The target is the C-lysozyme inhibitor of Enterobacterales, a protein that protects bacteria from host lysozyme. The site combines a beta strand, the loop and helix that follow it, and nearby residues from earlier in the chain.

Target sequence, possibly a single domain: MKKILLVVALTMGSFIANAADKPYLFDFIQAKESGAAYNRLVERYRLPSWVRNGGTSFPADEVVIKGVKYQVLSGCKPHHCPVQSIAILYSPDNGAIHGLFSEYDMKSDRQTLSWMNLNPTDSAEMRSILFNRLNGGASH

Starting minibinder, 68 residues: MRLRFRGIREAFWQNSDGSWRVELAFRLRDGDGITREEAVTRDISDQSFEEIDELIREVARELKIDLD

A model of the two together, with the target as the first chain:
Amino acid sequence: MKKILLVVALTMGSFIANAADKPYLFDFIQAKESGAAYNRLVERYRLPSWVRNGGTSFPADEVVIKGVKYQVLSGCKPHHCPVQSIAILYSPDNGAIHGLFSEYDMKSDRQTLSWMNLNPTDSAEMRSILFNRLNGGASH
Amino acid sequence: MRLRFRGIREAFWQNSDGSWRVELAFRLRDGDGITREEAVTRDISDQSFEEIDELIREVARELKIDLD
């Protein structure tokens, strides 16, 4: 069964960041060029205030999509990671940024996915990568 | 009026009978730069991105939304 509904935030290092070899979302936000792109995204889509700081951040991954290299980054709402999370695709080569903001209402068992800077008719690969990033790869 | 696509929010839930539904909320910008939201709810049989993308195209045509 293909399931879209469950977003499971990674629970690694509840208060201690993982190894410093890879940038975390909060490092990405503090960098000049990527941080500017991120801040524009947050403002454009009016994301919650915790997103500005990256929340509970996870180490970046790298992927290649149609020949372009992207960083894949994510974070979740501190102490409420199952409820709100964000994933980002960023290309340092061309400055492109794409995102997914996920909300889960435990009371109604309702998941809301907000896609950002994506064409819904030509972005299935990016959307899959972003969704799986927030689902922790559990939707295999 | 030309409504420009700005983004989409997809809300998913399963009804008590096991059927799935999606609410598609299109975030749009009109010629004056005002952000609007148009939403529809549809039944779905498969939660694949391909099914959802086709539904998005169908609904956009019905609502006369320019996805480009």

The binder's first strand pairs with target residues Q111 to W115, while its helix lies against target P120, T121, R127 and F131. Every structure here, and every gain, loss or tie, is a computational estimate rather than a measurement. All swaps are in the binder, and each variant is compared with the parent, the best design so far.

## Variant 1: two acidic residues

Is binding gained or reduced with E10W + D53Y?

Result: Predicted binding is sharply reduced. In the parent, strand residue E10 packs against and hydrogen-bonds to target W115, and both E10 and helix residue D53 form salt bridges with target R127. Bulky, neutral rings cannot replace that charge pairing, but the variant yields no reliable pose to inspect.

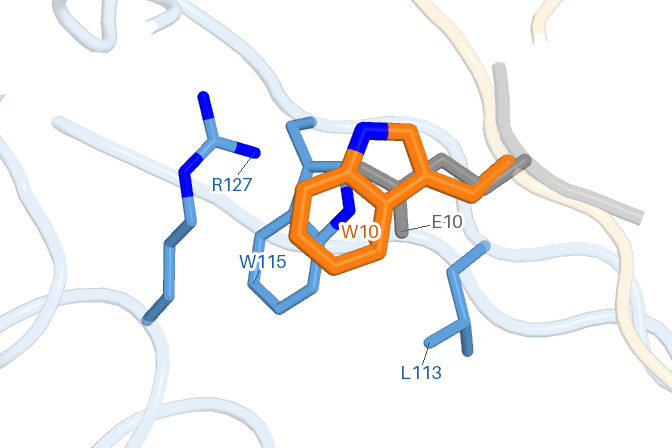
E10W beside target L113, W115 and R127, with the old side chain gray, the new one orange and target residues blue. In every panel, a dashed line is a polar contact in that particular model; the text follows the consensus of the predictions, so the two can differ.

## Variant 2: the first and second strands

Is binding impaired by I8T + E23F?

Result: No, it is predicted to be roughly preserved. T8 gives up isoleucine's packing and backbone hydrogen bond with target W115, and F23 loses the salt bridge to target R110. The binder shifts, however, so that its E10 and F12 pair with target W115 and L113. This new strand register may compensate.

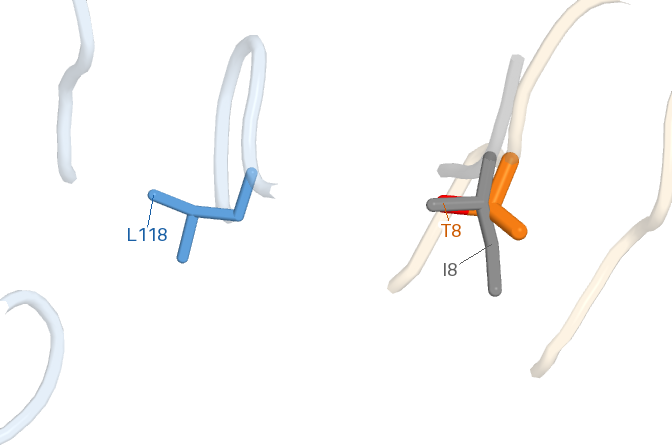
I8T near target L118, with the old binder overlaid on the new pose.

## Variant 3: longer side chains

Would you expect A11M + D46E to hurt the interaction?

Result: No, the modelled interaction stays about the same. Strand residue M11 touches target R110, where alanine also touched T112. Loop residue 46 loses its salt bridge to target K2, as does E23 to target R110, suggesting that neither bridge is essential.

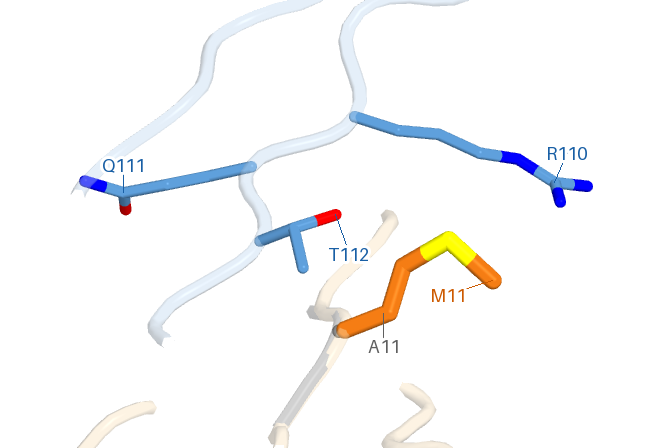
A11M beside target R110, Q111 and T112.

## Variant 4: two hydrophobic residues

Does I52F + L67M weaken or strengthen binding?

Result: It weakens predicted binding. Before and after, helix position 52 only grazes target R127, and loop position 67 brushes the target's P120 loop. Binder R57 even gains a hydrogen bond, so the contacts do not explain the decline.

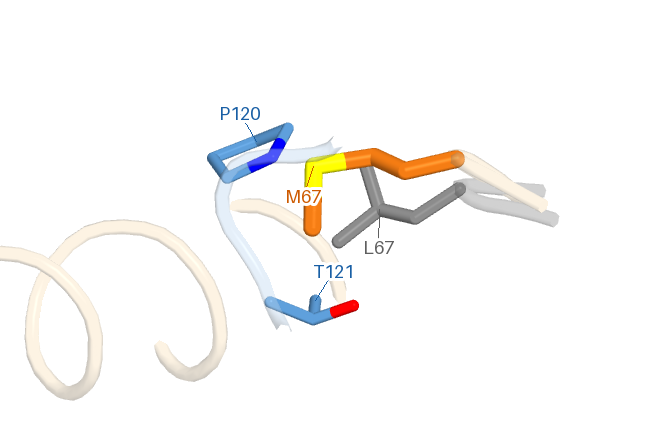
L67M near target P120 and T121.

## Variant 5: along the helix

Is D53Q + I56V bad news for binding?

Result: No, predicted binding rises, and this becomes the parent. Position 53 trades its salt bridge with target R127 for packing against T121, while the smaller V56 still meets target P120. Binder R57 gains a hydrogen bond to the T121 backbone. The helix may sit better against this loop, though neither swap can be credited alone.

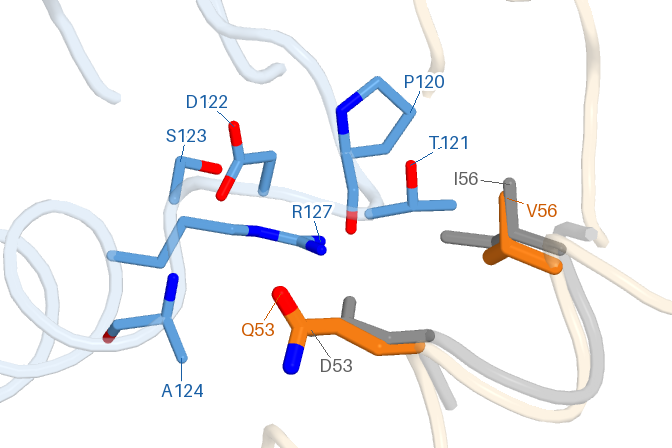
D53Q + I56V facing target P120 through A124 and R127.

## Variant 6: moving charges

Do we gain or lose binding with Q47R + R57E?

Result: We lose a great deal of predicted binding. E57 still touches target T121, but a carboxylate cannot donate arginine's hydrogen bond to its backbone. Loop residue R47 finds no lasting partner. The pose shifts and binder Q53 leaves T121, so a loosened hold on that loop is a plausible cause.

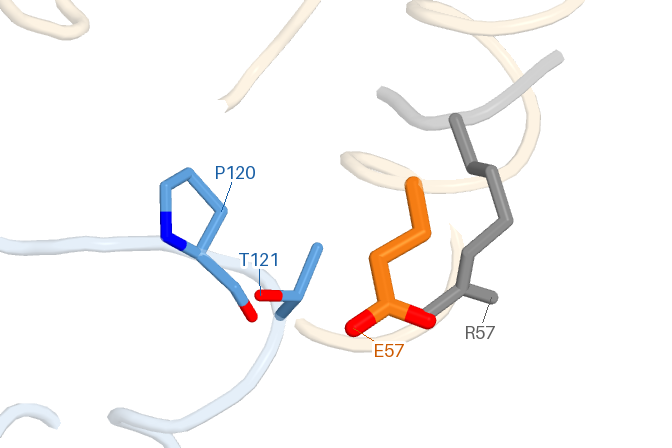
R57E beside target P120 and T121.

## Variant 7: rearranging strand polarity

Does I8E + E10L impair binding?

Result: Yes, severely in the prediction, and no dependable pose emerges. In the parent, I8 packs against target W115 and P120, while E10 bonds to target W115 and R127. The swaps probably put charge against a nonpolar patch while removing a useful polar group.

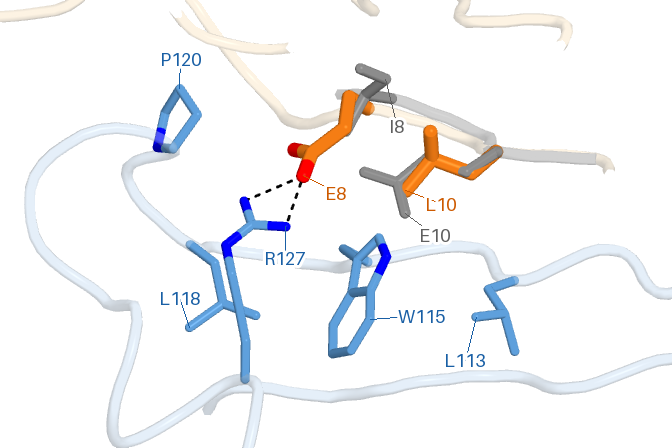
I8E + E10L among target L113, W115, L118, P120 and R127.

## Variant 8: two threonines

Is A11T + A25T likely to hurt the interaction?

Result: No, it is predicted to help greatly, and both swaps join the parent. Where alanine simply rested against target T112, T11 hydrogen-bonds to it and packs against target R110. T25, on the second strand, has no steady contact, but threonine favors strands and may support the sheet. Binder R27 also gains a hydrogen bond to the target R44 backbone, while E23 loses its salt bridge. The two swaps' contributions cannot be separated.

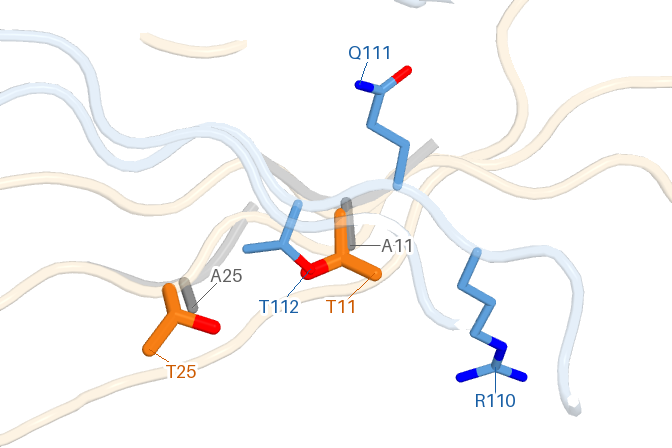
A11T + A25T with target R110, Q111 and T112.

## Variant 9: the first and third strands

Does G7S + E38R strengthen binding or weaken it?

Result: Neither; computed binding is about steady. S7 skims target Y45 much as glycine did, and position 38 has no lasting contact either way. Binder R6 and R27 lose hydrogen bonds to target Y45 and R44, which therefore seem dispensable here.

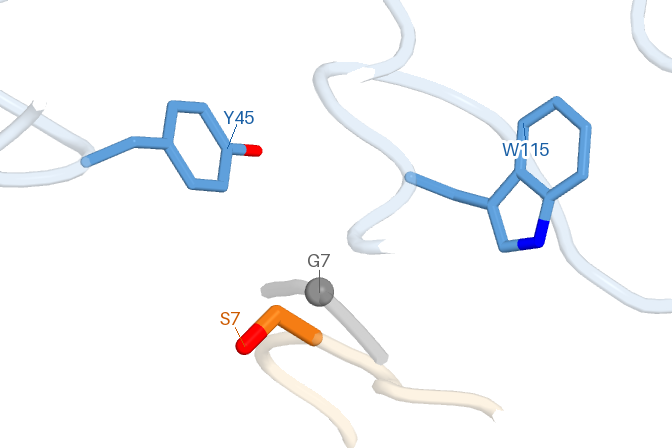
G7S near target Y45 and W115.

## Variant 10: alanine and lysine

Does E10A + Q53K spell trouble?

Result: Yes, predicted binding suffers badly. A10 keeps the backbone bond to target L113 but loses both packing and hydrogen bonding with W115. K53 loses glutamine's hydrogen bond to target R127 and brings a like charge near it. The pose shifts, and either swap could be responsible.

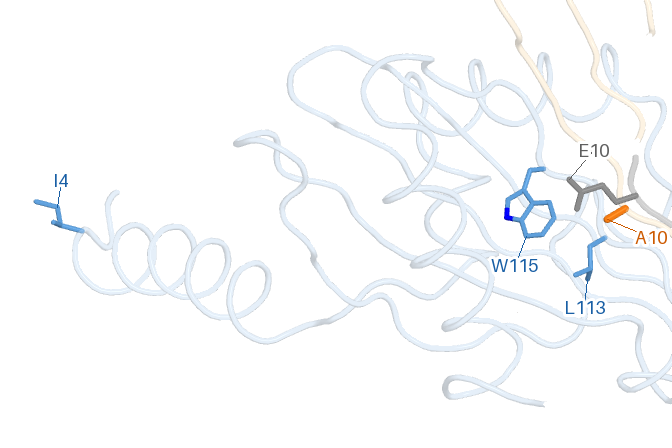
E10A beside target I4, L113 and W115.

## Variant 11: proline and methionine

Is binding gained or reduced with E10P + Q47M?

Result: It is greatly reduced in the model, with no trustworthy pose. Proline lacks the backbone NH used in strand pairing, so it probably disturbs the pairing with target L113. The loop swap also replaces a glutamine that rested on target K3.

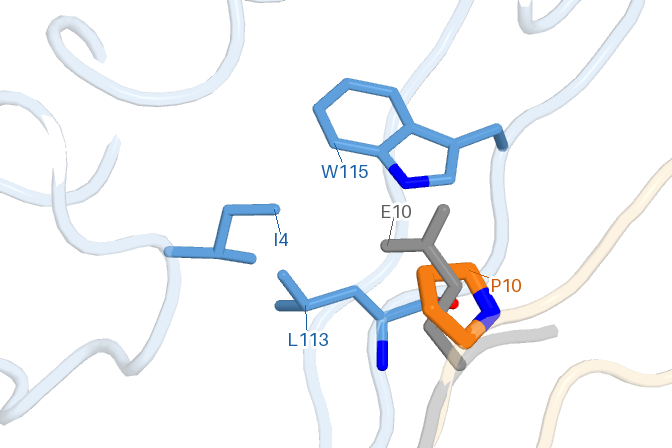
E10P overlaid on the parent's pose, near target I4, L113 and W115.

## Variant 12: two amides

Is binding impaired by E10N + L67Q?

Result: Yes, predicted binding is heavily impaired. N10 retains hydrogen bonds to target L113 and W115 but no longer packs against the tryptophan. Q67 loses leucine's packing with target P120 and its backbone bond to N119, and the binder shifts. Hydrogen bonding at position 10 may not suffice without those contacts.

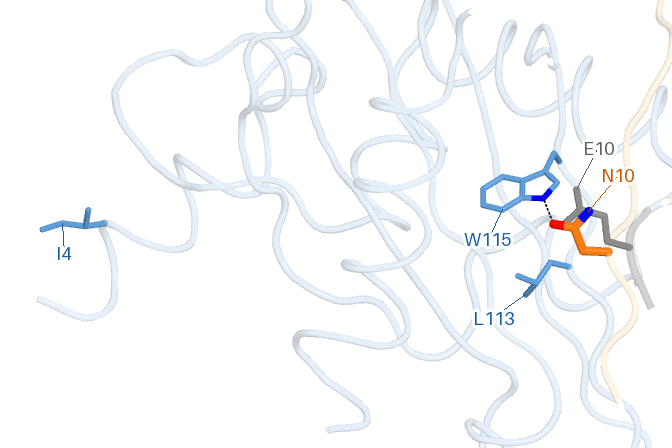
E10N beside target I4, L113 and W115.

## Variant 13: the second strand and a loop

Should we expect R27P + D46E to hurt?

Result: Yes, it hurts predicted binding. P27 loses the hydrogen bond to target R44, and E46 loses a faint touch on target K3. Variant 9 tolerated losing that bond and variant 3 tolerated D46E, so proline distorting the strand is a reasonable suspicion.

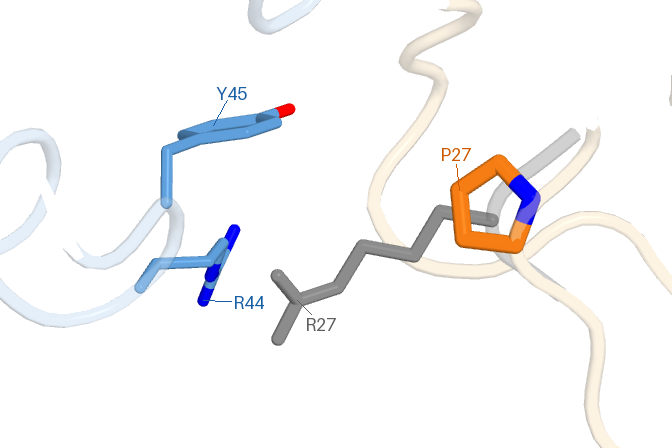
R27P near target R44 and Y45.

## Variant 14: small polar residues

Does E10S + I52N weaken or strengthen binding?

Result: It greatly weakens modelled binding. Serine keeps the backbone pairing with target L113 but appears too short to reach W115. Position 52 has no steady target contact before or after, though asparagine could unsettle the binder's helix.

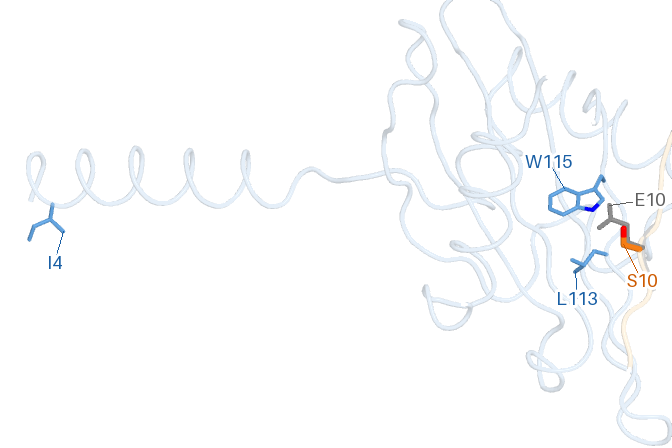
E10S beside target I4, L113 and W115.

## Variant 15: valine and aspartate

Is E10V + S48D bad news?

Result: Yes, predicted binding falls steeply, leaving no reliable pose. Valine cannot make glutamate's side-chain hydrogen bond to target W115. Loop residue S48 only grazed target K2, which makes position 10 the likelier cause.

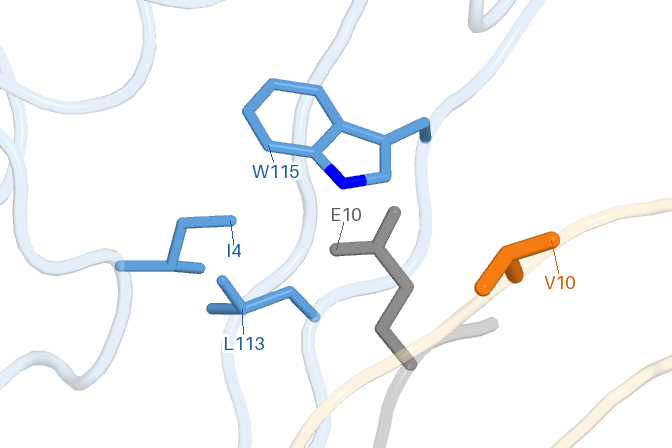
E10V overlaid on the parent's pose, near target I4, L113 and W115.

## Variant 16: unbranched side chains

Do we gain or lose binding with I8M + T11S?

Result: We lose predicted binding. M8 keeps its backbone bond to target W115 but packs against P120 instead. S11 still hydrogen-bonds to target T112 but leaves R110. Both swaps remove beta branching, which may support strand shape as well as packing.

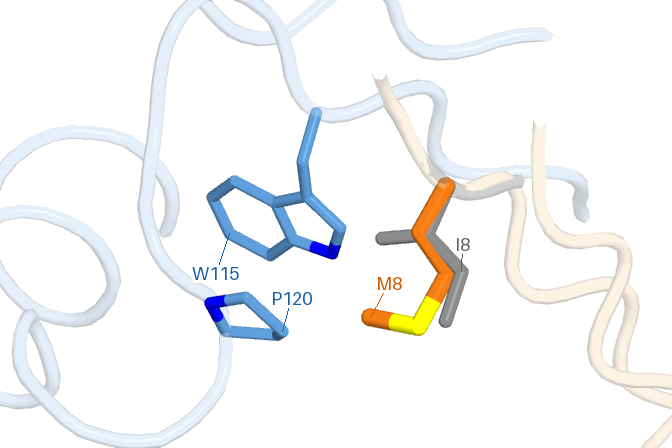
I8M near target W115 and P120.

## Variant 17: the loop before the helix

Does Q47I + S48D impair binding?

Result: No, computed binding is about the same. Position 47 moves from target K3 to F131, and D48 has no lasting partner. Binder F49 and E50 gain packing against target A124, perhaps offsetting the backbone bonds lost by binder R6 and I8.

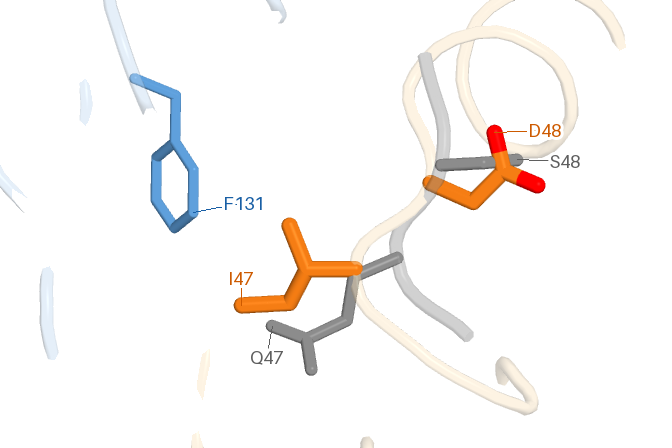
Q47I + S48D near target F131, with the old binder overlaid on the new pose.

## Variant 18: isoleucine and glutamate

Would you expect G7I + S48E to hurt the interaction?

Result: Yes, the predicted loss is large, and no convincing pose remains. G7 lay close to target Y45 and W115, and S48 brushed target K2. Since serine at 7 and an acid at 48 were tolerated earlier, crowding by isoleucine is a plausible explanation.

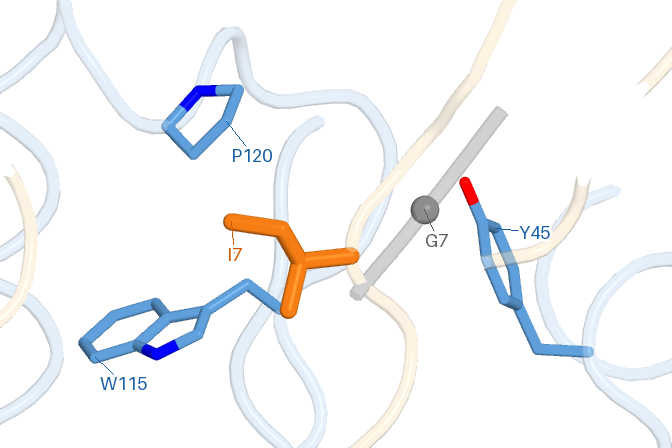
G7I overlaid on the parent's pose, near target Y45, W115 and P120.

## What the target asks of a binder

The best design is variant 8, carrying A11T + A25T + D53Q + I56V, and it is predicted to bind far better than the start.

Final sequence: MRLRFRGIRETFWQNSDGSWRVELTFRLRDGDGITREEAVTRDISDQSFEEIQELVREVARELKIDLD

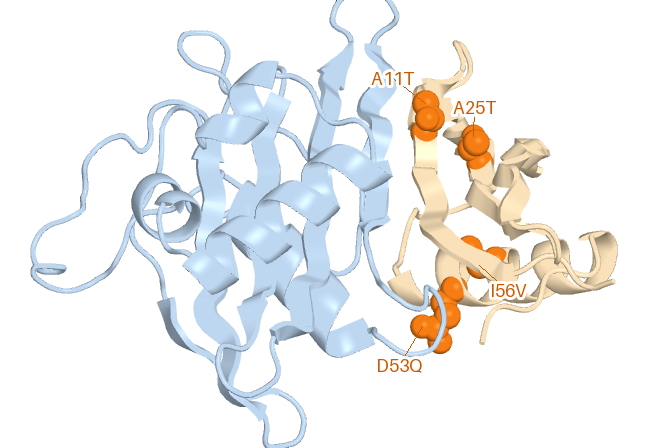
The final complex, with the target pale blue, the binder pale orange and side chains that differ from the start as orange spheres.

The predictions favor a binder strand paired with target Q111, L113 and W115 through F12, E10 and I8. Glutamate at 10 offers W115 both packing and a hydrogen bond, and every variant replacing it fares far worse, although each also carries a second swap. Around it, the preference is for a small residue at 7, a branched hydrophobic one at 8, and threonines at 11 and 25.

Against target P120 and T121, the predictions favor nonpolar V56 and L67, neutral polar Q53 and a hydrogen-bond donor such as R57, with aromatic F49 resting on target F131. The salt bridges to target K2 and R110 appear optional. The changes to avoid, judging from these paired swaps, are proline in the strands, bulk at 7, an acid at 8 or 57, and replacing E10 or I52.